Client: Which surface of the target does this nanobody cover?

Consultant: It covers a strand, its flanking loops and a neighbouring helical patch on the PqqA binding protein from Gammaproteobacteria. Every structure and binding outcome here is a computed prediction, and none comes from an experiment.

Client: The target sequence is: MSELLQTSGMDRTQVPRIEKHFRFQWEPAQDCYVLLYPEGMIKMNGSAGEILAVCDGERSIDDIIDLLQTKFPDAGDLADDILEFLTVAHEKRWIAVN

The starting nanobody is: DVQLVESGGGLVQPGGSLRLSCAASGFTFSSYSMGWFRQAPGKEREFIGAISRDGGIIYYAVSEKGRFTISRDNSKNTLYLQMNSLRPEDTAVYYCAALNDKSVSPDEEEYDYWGQGTLVTVSS

Modelled complex:
Amino acid sequence: MSELLQTSGMDRTQVPRIEKHFRFQWEPAQDCYVLLYPEGMIKMNGSAGEILAVCDGERSIDDIIDLLQTKFPDAGDLADDILEFLTVAHEKRWIAVN
Amino acid sequence: DVQLVESGGGLVQPGGSLRLSCAASGFTFSSYSMGWFRQAPGKEREFIGAISRDGGIIYYAVSEKGRFTISRDNSKNTLYLQMNSLRPEDTAVYYCAALNDKSVSPDEEEYDYWGQGTLVTVSS
Repeated sequence: MSELLQTSGMDRTQVPRIEKHFRFQWEPAQDCYVLLYPEGMIKMNGSAGEILAVCDGERSIDDIIDLLQTKFPDAGDLADDILEFLTVAHEKRWIAVN
Repeated sequence: DVQLVESGGGLVQPGGSLRLSCAASGFTFSSYSMGWFRQAPGKEREFIGAISRDGGIIYYAVSEKGRFTISRDNSKNTLYLQMNSLRPEDTAVYYCAALNDKSVSPDEEEYDYWGQGTLVTVSS
């Protein structure tokens, strides 16, 4: 059992939001999204930034998947990629869920 | 068999620019996130920033204050650090490091492989 530090991924009914101490914004000069916080800055390309841009504390993960599938109809099935990113973001404490 | 080799260090005047490279071999470069660290004389090793496997996420420490840019070219198995507006305080040995992780980490203890370092001296 000592290896089971985290036993489950994200639940599609959870409602993610960006942690309060980050400032999430678009940087026109760098053409990317950034998370700003006192210890540094995280620069994100299109897909990672687009996911965070809809983590508003109102949309469930299932809602986020549907929204992004509609916005990017030619991208194929995005569900696994979105869940994987949100799992990492939650582990890194960039987002919180209810 | 795993090697990370930094290059591009040297002597530069304050206000100058320098581009460091880190050439990787002996592992699947595109499966690793990469980090840059530095160690000034008499100081502990300091995190500069890190870049994810595909370059989609880049973490910069606040100490560089927007003067440094991290990039990678997976087709050349090479990590880069562009340093601008260099100051004497930037004098240090610069190290690249590799971590088999889906994201980026500021914690040096998490990194699996390390280069030998390249010396950057900023002096008039």

How do they meet?

Consultant: Numbering is sequential along each chain, with no antibody scheme. Binder Gly56 and Ile58 in CDR2, and framework Tyr60 and Val62, form backbone hydrogen bonds with target Asn45, Lys43, Met41 and Glu39, respectively. CDR3 reaches the target's helical Glu84 and Lys92. Each round modifies the best design so far, called the reference.

Client: What happens with isoleucine 58 to threonine and serine 105 to asparagine?

Consultant: The pair ranks lower. Binder Ile58 rests against target Lys43, while Ser105 in CDR3 has no stable contact. Threonine may offer less packing surface, but the variant has no reliable pose to check. The reference stays.

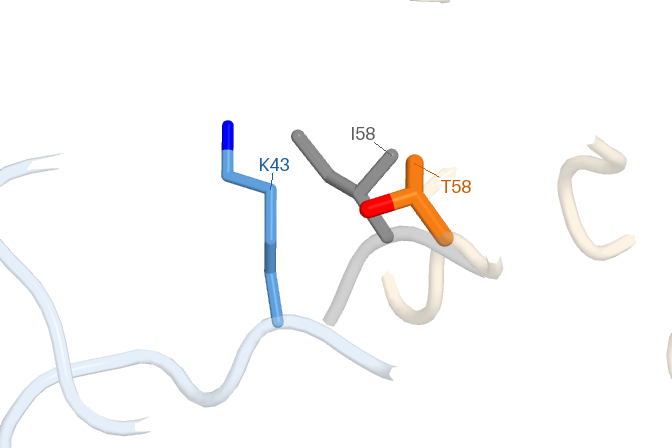
Isoleucine 58 to threonine beside target Lys43, with the old side chain gray, the new one orange and target residues blue. Only one of the repeated predictions is pictured each time, with dashes for its possible hydrogen bonds; only those that persist from model to model count as bonds in the text.

Client: And glycine 56 to isoleucine with isoleucine 57 to leucine?

Consultant: Predicted binding is reduced. In the reference, binder Gly56 bonds to the backbone of target Asn45, and Ile57 lies against target Trp94. The variant cannot be placed with confidence. A branched side chain replacing glycine might strain CDR2, but either substitution could be responsible.

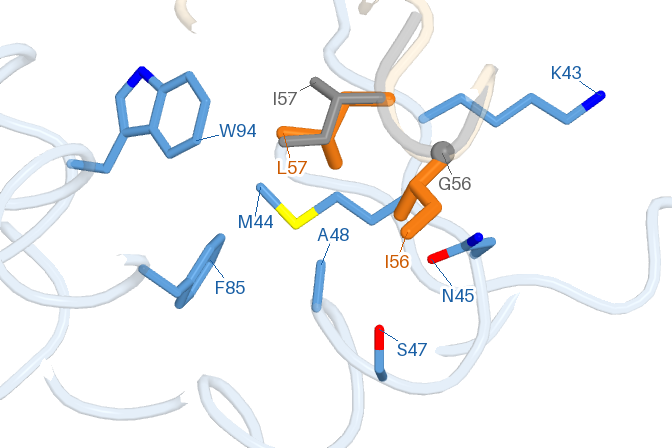
Glycine 56 to isoleucine and isoleucine 57 to leucine, overlaid on the reference pose near target Met44, Asn45 and Trp94.

Client: What about serine 103 to valine and valine 104 to proline?

Consultant: Predicted affinity rises sharply, and this becomes the reference. In CDR3, Ser103 only grazes target Val88, Lys92 and Trp94, whereas Val103 packs against them, plausibly because a nonpolar side chain suits that patch. Pro104 loses the backbone hydrogen bond to target Lys92 but may stiffen the loop. Binder Ile57 also gains target Met44, and Tyr59 shifts from target Tyr37 to Trp94. The two substitutions' contributions cannot be separated.

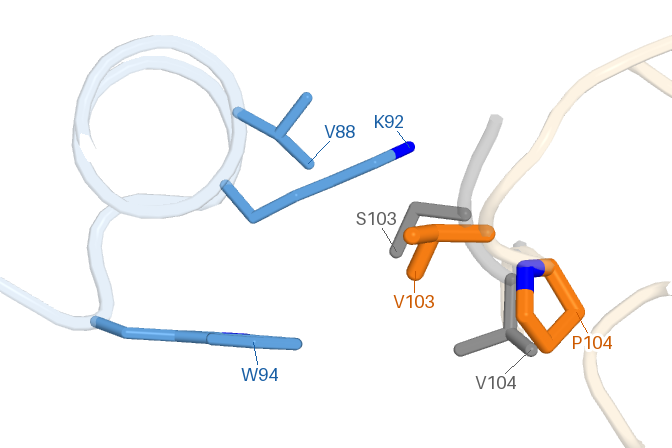
Serine 103 to valine and valine 104 to proline, with target Val88, Lys92 and Trp94.

Client: How does glycine 56 to phenylalanine fare with valine 103 to tyrosine?

Consultant: It underperforms in silico. Binder Phe56 adds packing on target Asn45, but Tyr103 loses target Trp94. Binder Tyr59 also loses its hydrogen bond to that tryptophan, and Lys102 its packing on target Glu84. A ring may be too bulky at 103.

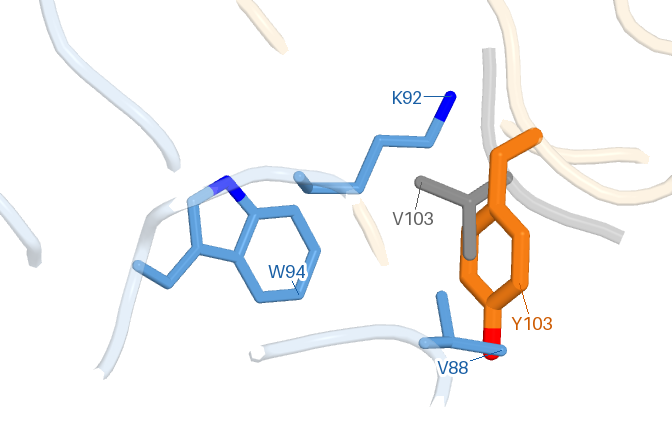
Valine 103 to tyrosine, with target Val88, Lys92 and Trp94.

Client: Suppose we take tyrosine 59 to isoleucine, lysine 102 to glycine and serine 105 to arginine?

Consultant: That is predicted to be very harmful, and no dependable pose emerges. It removes the binder ring lying against target Ile42 and Trp94, along with the charge paired with target Glu84. Arg105 might also repel target Lys92, which the serine brushes.

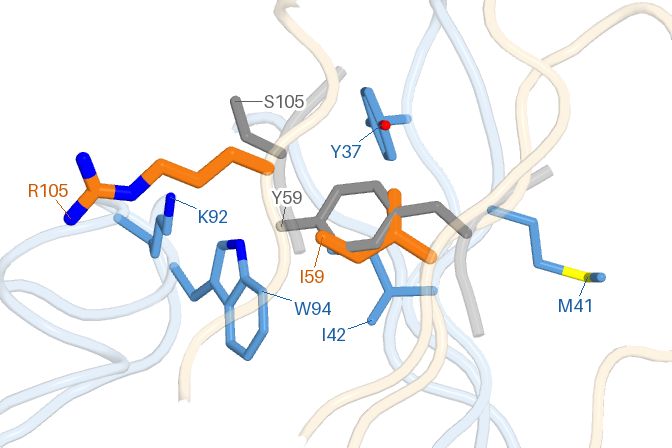
Tyrosine 59 to isoleucine and serine 105 to arginine, with target Ile42, Lys92 and Trp94.

Client: And glycine 56 to tyrosine with valine 103 to glutamate?

Consultant: The variant ranks far lower. Its placement is uncertain, but putting a charge where binder Val103 meets target Val88 and Trp94 is probably costly, even with Lys92 nearby. Tyr56 could also disturb the backbone pairing with target Asn45.

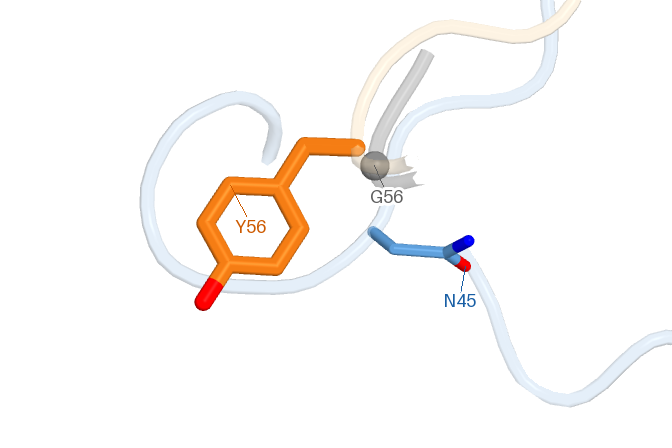
Glycine 56 to tyrosine, with target Asn45.

Client: What of glycine 56 to serine, lysine 102 to arginine and valine 103 to isoleucine?

Consultant: Predicted binding is essentially unchanged, so the reference stays. Binder Ser56 keeps the backbone bond to target Asn45, Arg102 the salt bridge to Glu84, and Ile103 the packing on Val88, Lys92 and Trp94. Binder Ile57 loses target Met44, but these conservative substitutions seem tolerated together.

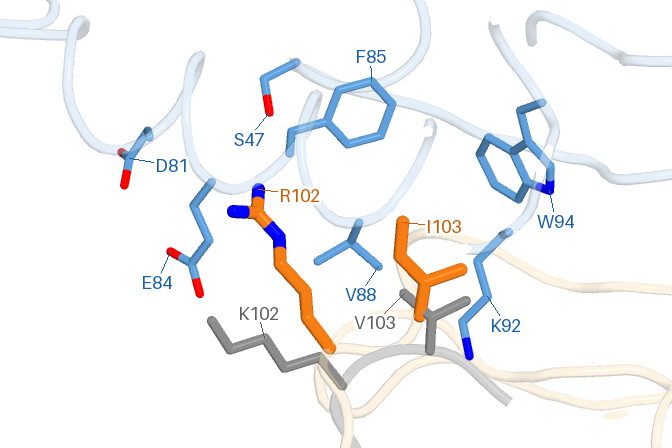
Valine 103 to isoleucine and lysine 102 to arginine, with target Glu84, Val88, Lys92 and Trp94.

Client: Then aspartate 54 to serine, again with glycine 56 to serine and lysine 102 to arginine?

Consultant: Predicted affinity falls steeply, with no trustworthy pose. The previous round tolerates the latter two substitutions, which casts suspicion on losing binder Asp54. It has no persistent target contact, so contacts don't explain this; perhaps it supports the shape of CDR2.

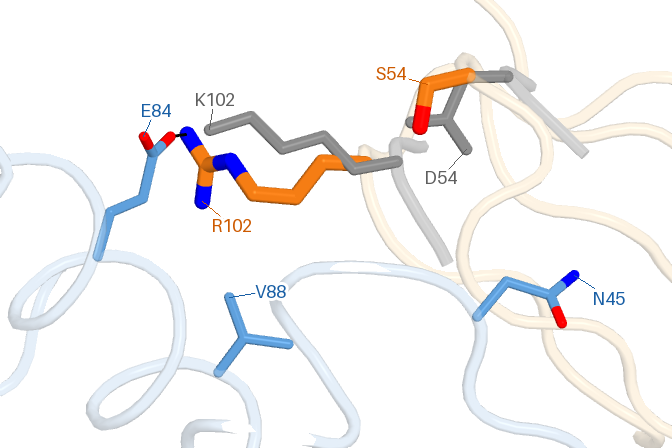
Lysine 102 to arginine and aspartate 54 to serine, with target Asn45, Glu84 and Val88.

Client: And glycine 56 to serine and lysine 102 to arginine with proline 104 to valine?

Consultant: This ranks lower. Binder Ser56 and Arg102 preserve their positions' contacts, and Val104 reaches target Trp94. However, binder Tyr59 moves from that tryptophan back to target Tyr37, and Tyr60 loses its packing on target Met41. Proline may therefore matter through loop shape, despite hardly touching the target.

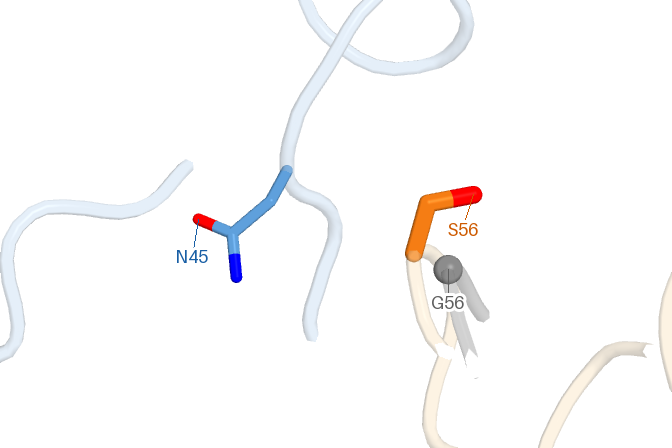
Glycine 56 to serine, with target Asn45.

Client: What comes of glycine 56 to serine, asparagine 100 to aspartate and valine 103 to serine?

Consultant: Predicted binding is greatly reduced. Binder Ser103 only skims target Val88 and Lys92 and no longer reaches Trp94. Ser56 keeps its backbone bond, and neither residue at binder position 100 steadily engages the target. Lost nonpolar packing is the likeliest cause, though the new charge could contribute.

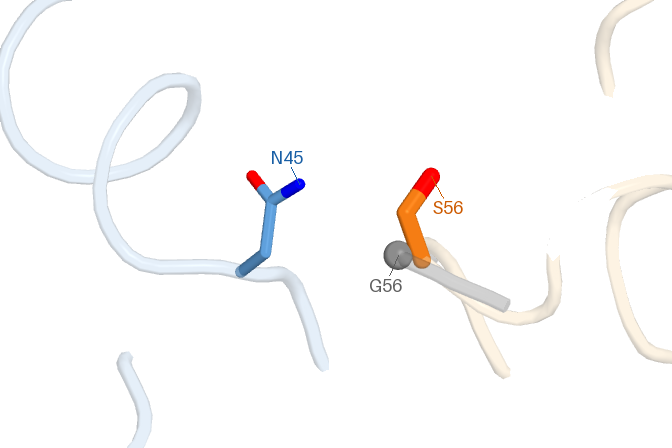
Glycine 56 to serine, beside target Asn45.

Client: How about isoleucine 58 to glutamate, tyrosine 59 to phenylalanine and lysine 102 to arginine?

Consultant: This outperforms the reference in silico and replaces it. Binder Glu58 keeps the backbone bond to target Lys43 and adds packing and a salt bridge there. Phe59 gives up the hydrogen bond to target Trp94 but still lies against it and Ile42. Arg102 pairs with target Glu84 and reaches Phe85. Complementary charge and preserved ring packing plausibly explain the joint gain.

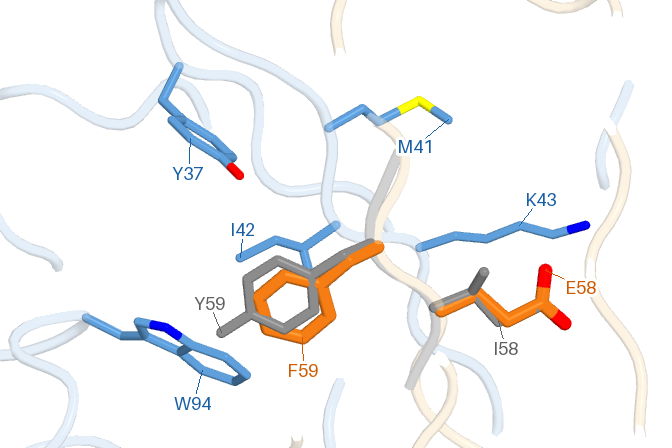
Tyrosine 59 to phenylalanine and isoleucine 58 to glutamate, with target Ile42, Lys43 and Trp94.

Client: What about glycine 56 to leucine, isoleucine 57 to glutamine and glutamate 58 to tyrosine?

Consultant: The combination ranks far lower, and its pose is unresolved. Binder Ile57 sits against target Met44, Ala48 and Trp94, a nonpolar surface that probably suits glutamine poorly. Tyr58 also removes the charge facing target Lys43, and Leu56 adds bulk.

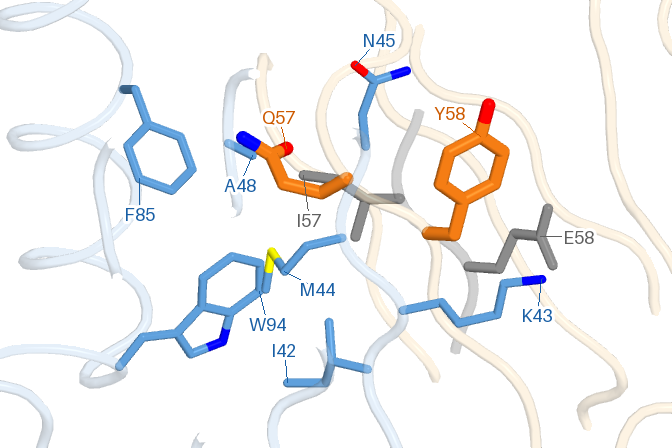
Isoleucine 57 to glutamine and glutamate 58 to tyrosine, with target Lys43, Met44, Ala48 and Trp94.

Client: And isoleucine 57 to valine with arginine 102 to glutamate?

Consultant: Predicted affinity falls a long way. Binder Glu102 puts a negative charge close to target Glu84, likely turning attraction into repulsion, and the packing on Phe85 disappears. The shorter Val57 keeps target Met44 and Trp94 but loses Ala48, which may add to the cost.

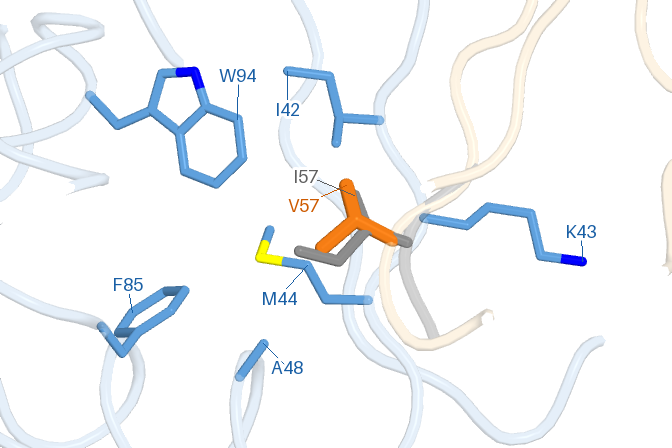
Isoleucine 57 to valine, with target Met44, Ala48 and Trp94.

Client: What follows from glutamate 58 to threonine, phenylalanine 59 to tyrosine and arginine 102 to methionine?

Consultant: The set is predicted to be harmful. The salt bridges to target Lys43 and Glu84 vanish. Binder Met102 packs against target Glu84, Phe85 and Val88, and Tyr59 regains its hydrogen bond to Trp94, but these apparently fail to compensate.

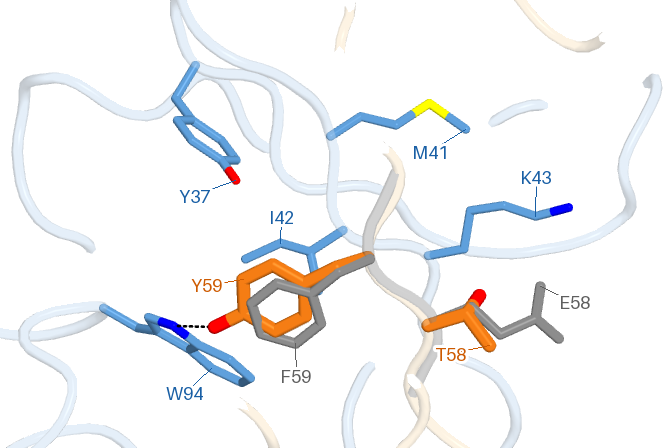
Phenylalanine 59 to tyrosine and glutamate 58 to threonine, with target Ile42, Lys43 and Trp94.

Client: And phenylalanine 59 to tyrosine, asparagine 100 to lysine and glutamate 110 to aspartate?

Consultant: It underperforms badly in silico. Binder Glu110 in CDR3 forms a salt bridge with target Lys92, which the shorter aspartate loses. Tyr59 keeps the ring packing and bonds to target Trp94, while Lys100 finds no stable partner. Contacts may explain only part of the drop, since position 100 could affect the loop itself.

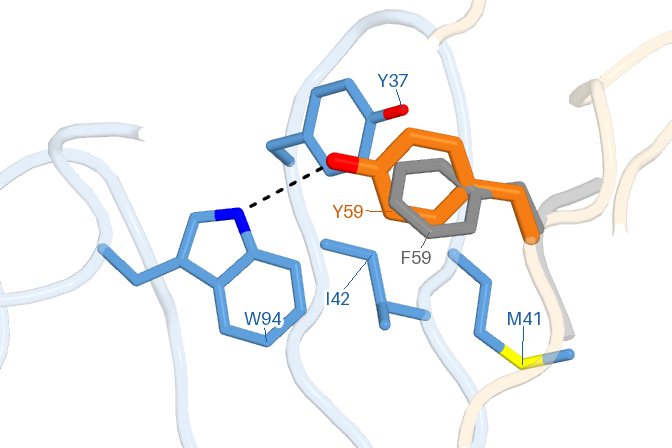
Phenylalanine 59 to tyrosine, with target Ile42 and Trp94.

Client: What about glycine 56 to serine, isoleucine 57 to leucine and serine 105 to threonine?

Consultant: Predicted binding is improved, making this the reference. Binder Leu57 trades target Ala48 for Ile42 while keeping Met44 and Trp94, perhaps a closer fit. Ser56 retains its backbone bond, and Thr105 makes no lasting contact. Binder Glu110 loses its bridge to target Lys92, so that bridge seems dispensable. Leucine's presence here also suggests Ile56 is the liability in their earlier pairing.

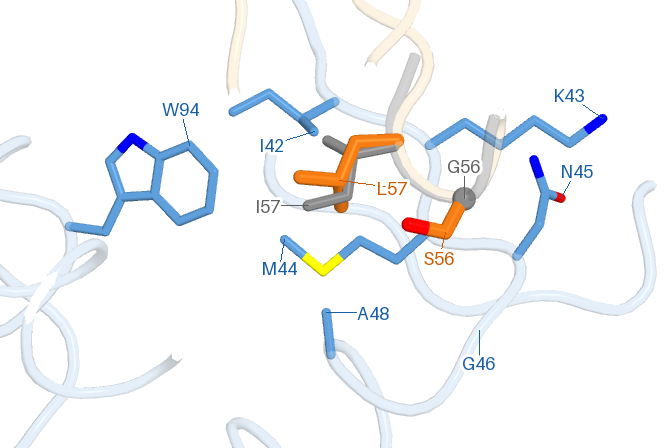
Isoleucine 57 to leucine and glycine 56 to serine, with target Ile42, Met44, Asn45 and Trp94.

Client: Which design is best overall?

Consultant: This reference, which ranks far higher than the start and has a confidently predicted interface. It carries Ser56, Leu57, Glu58, Phe59, Arg102, Val103, Pro104 and Thr105.

Its sequence is: DVQLVESGGGLVQPGGSLRLSCAASGFTFSSYSMGWFRQAPGKEREFIGAISRDGSLEFYAVSEKGRFTISRDNSKNTLYLQMNSLRPEDTAVYYCAALNDRVPTPDEEEYDYWGQGTLVTVSS

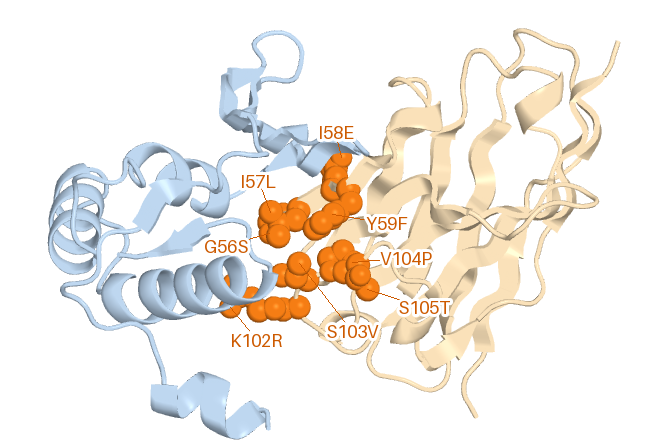
The whole final complex, with the target pale blue, the binder pale orange and side chains that differ from the start as orange spheres.

Client: So what does this target want from a binder?

Consultant: The predictions favor backbone pairing from binder positions 56, 58, 60 and 62 along the target's Glu39 to Asn45 stretch. Around target Trp94, they favor nonpolar packing: leucine or isoleucine at binder 57, an aromatic ring at 59, and valine or isoleucine at 103, followed by proline. They also prefer a positive charge at 102, facing target Glu84, and glutamate at 58, although in the final model that glutamate packs on target Lys43 and hydrogen bonds to Asn45 without the salt bridge.

Because substitutions come in groups, these preferences are inferences. They argue against bulk at binder 56, polar residues at 57 or 103, a large ring at 103 and negative charge at 102. They also suggest keeping binder Asp54 and Asn100, even though neither steadily touches the target.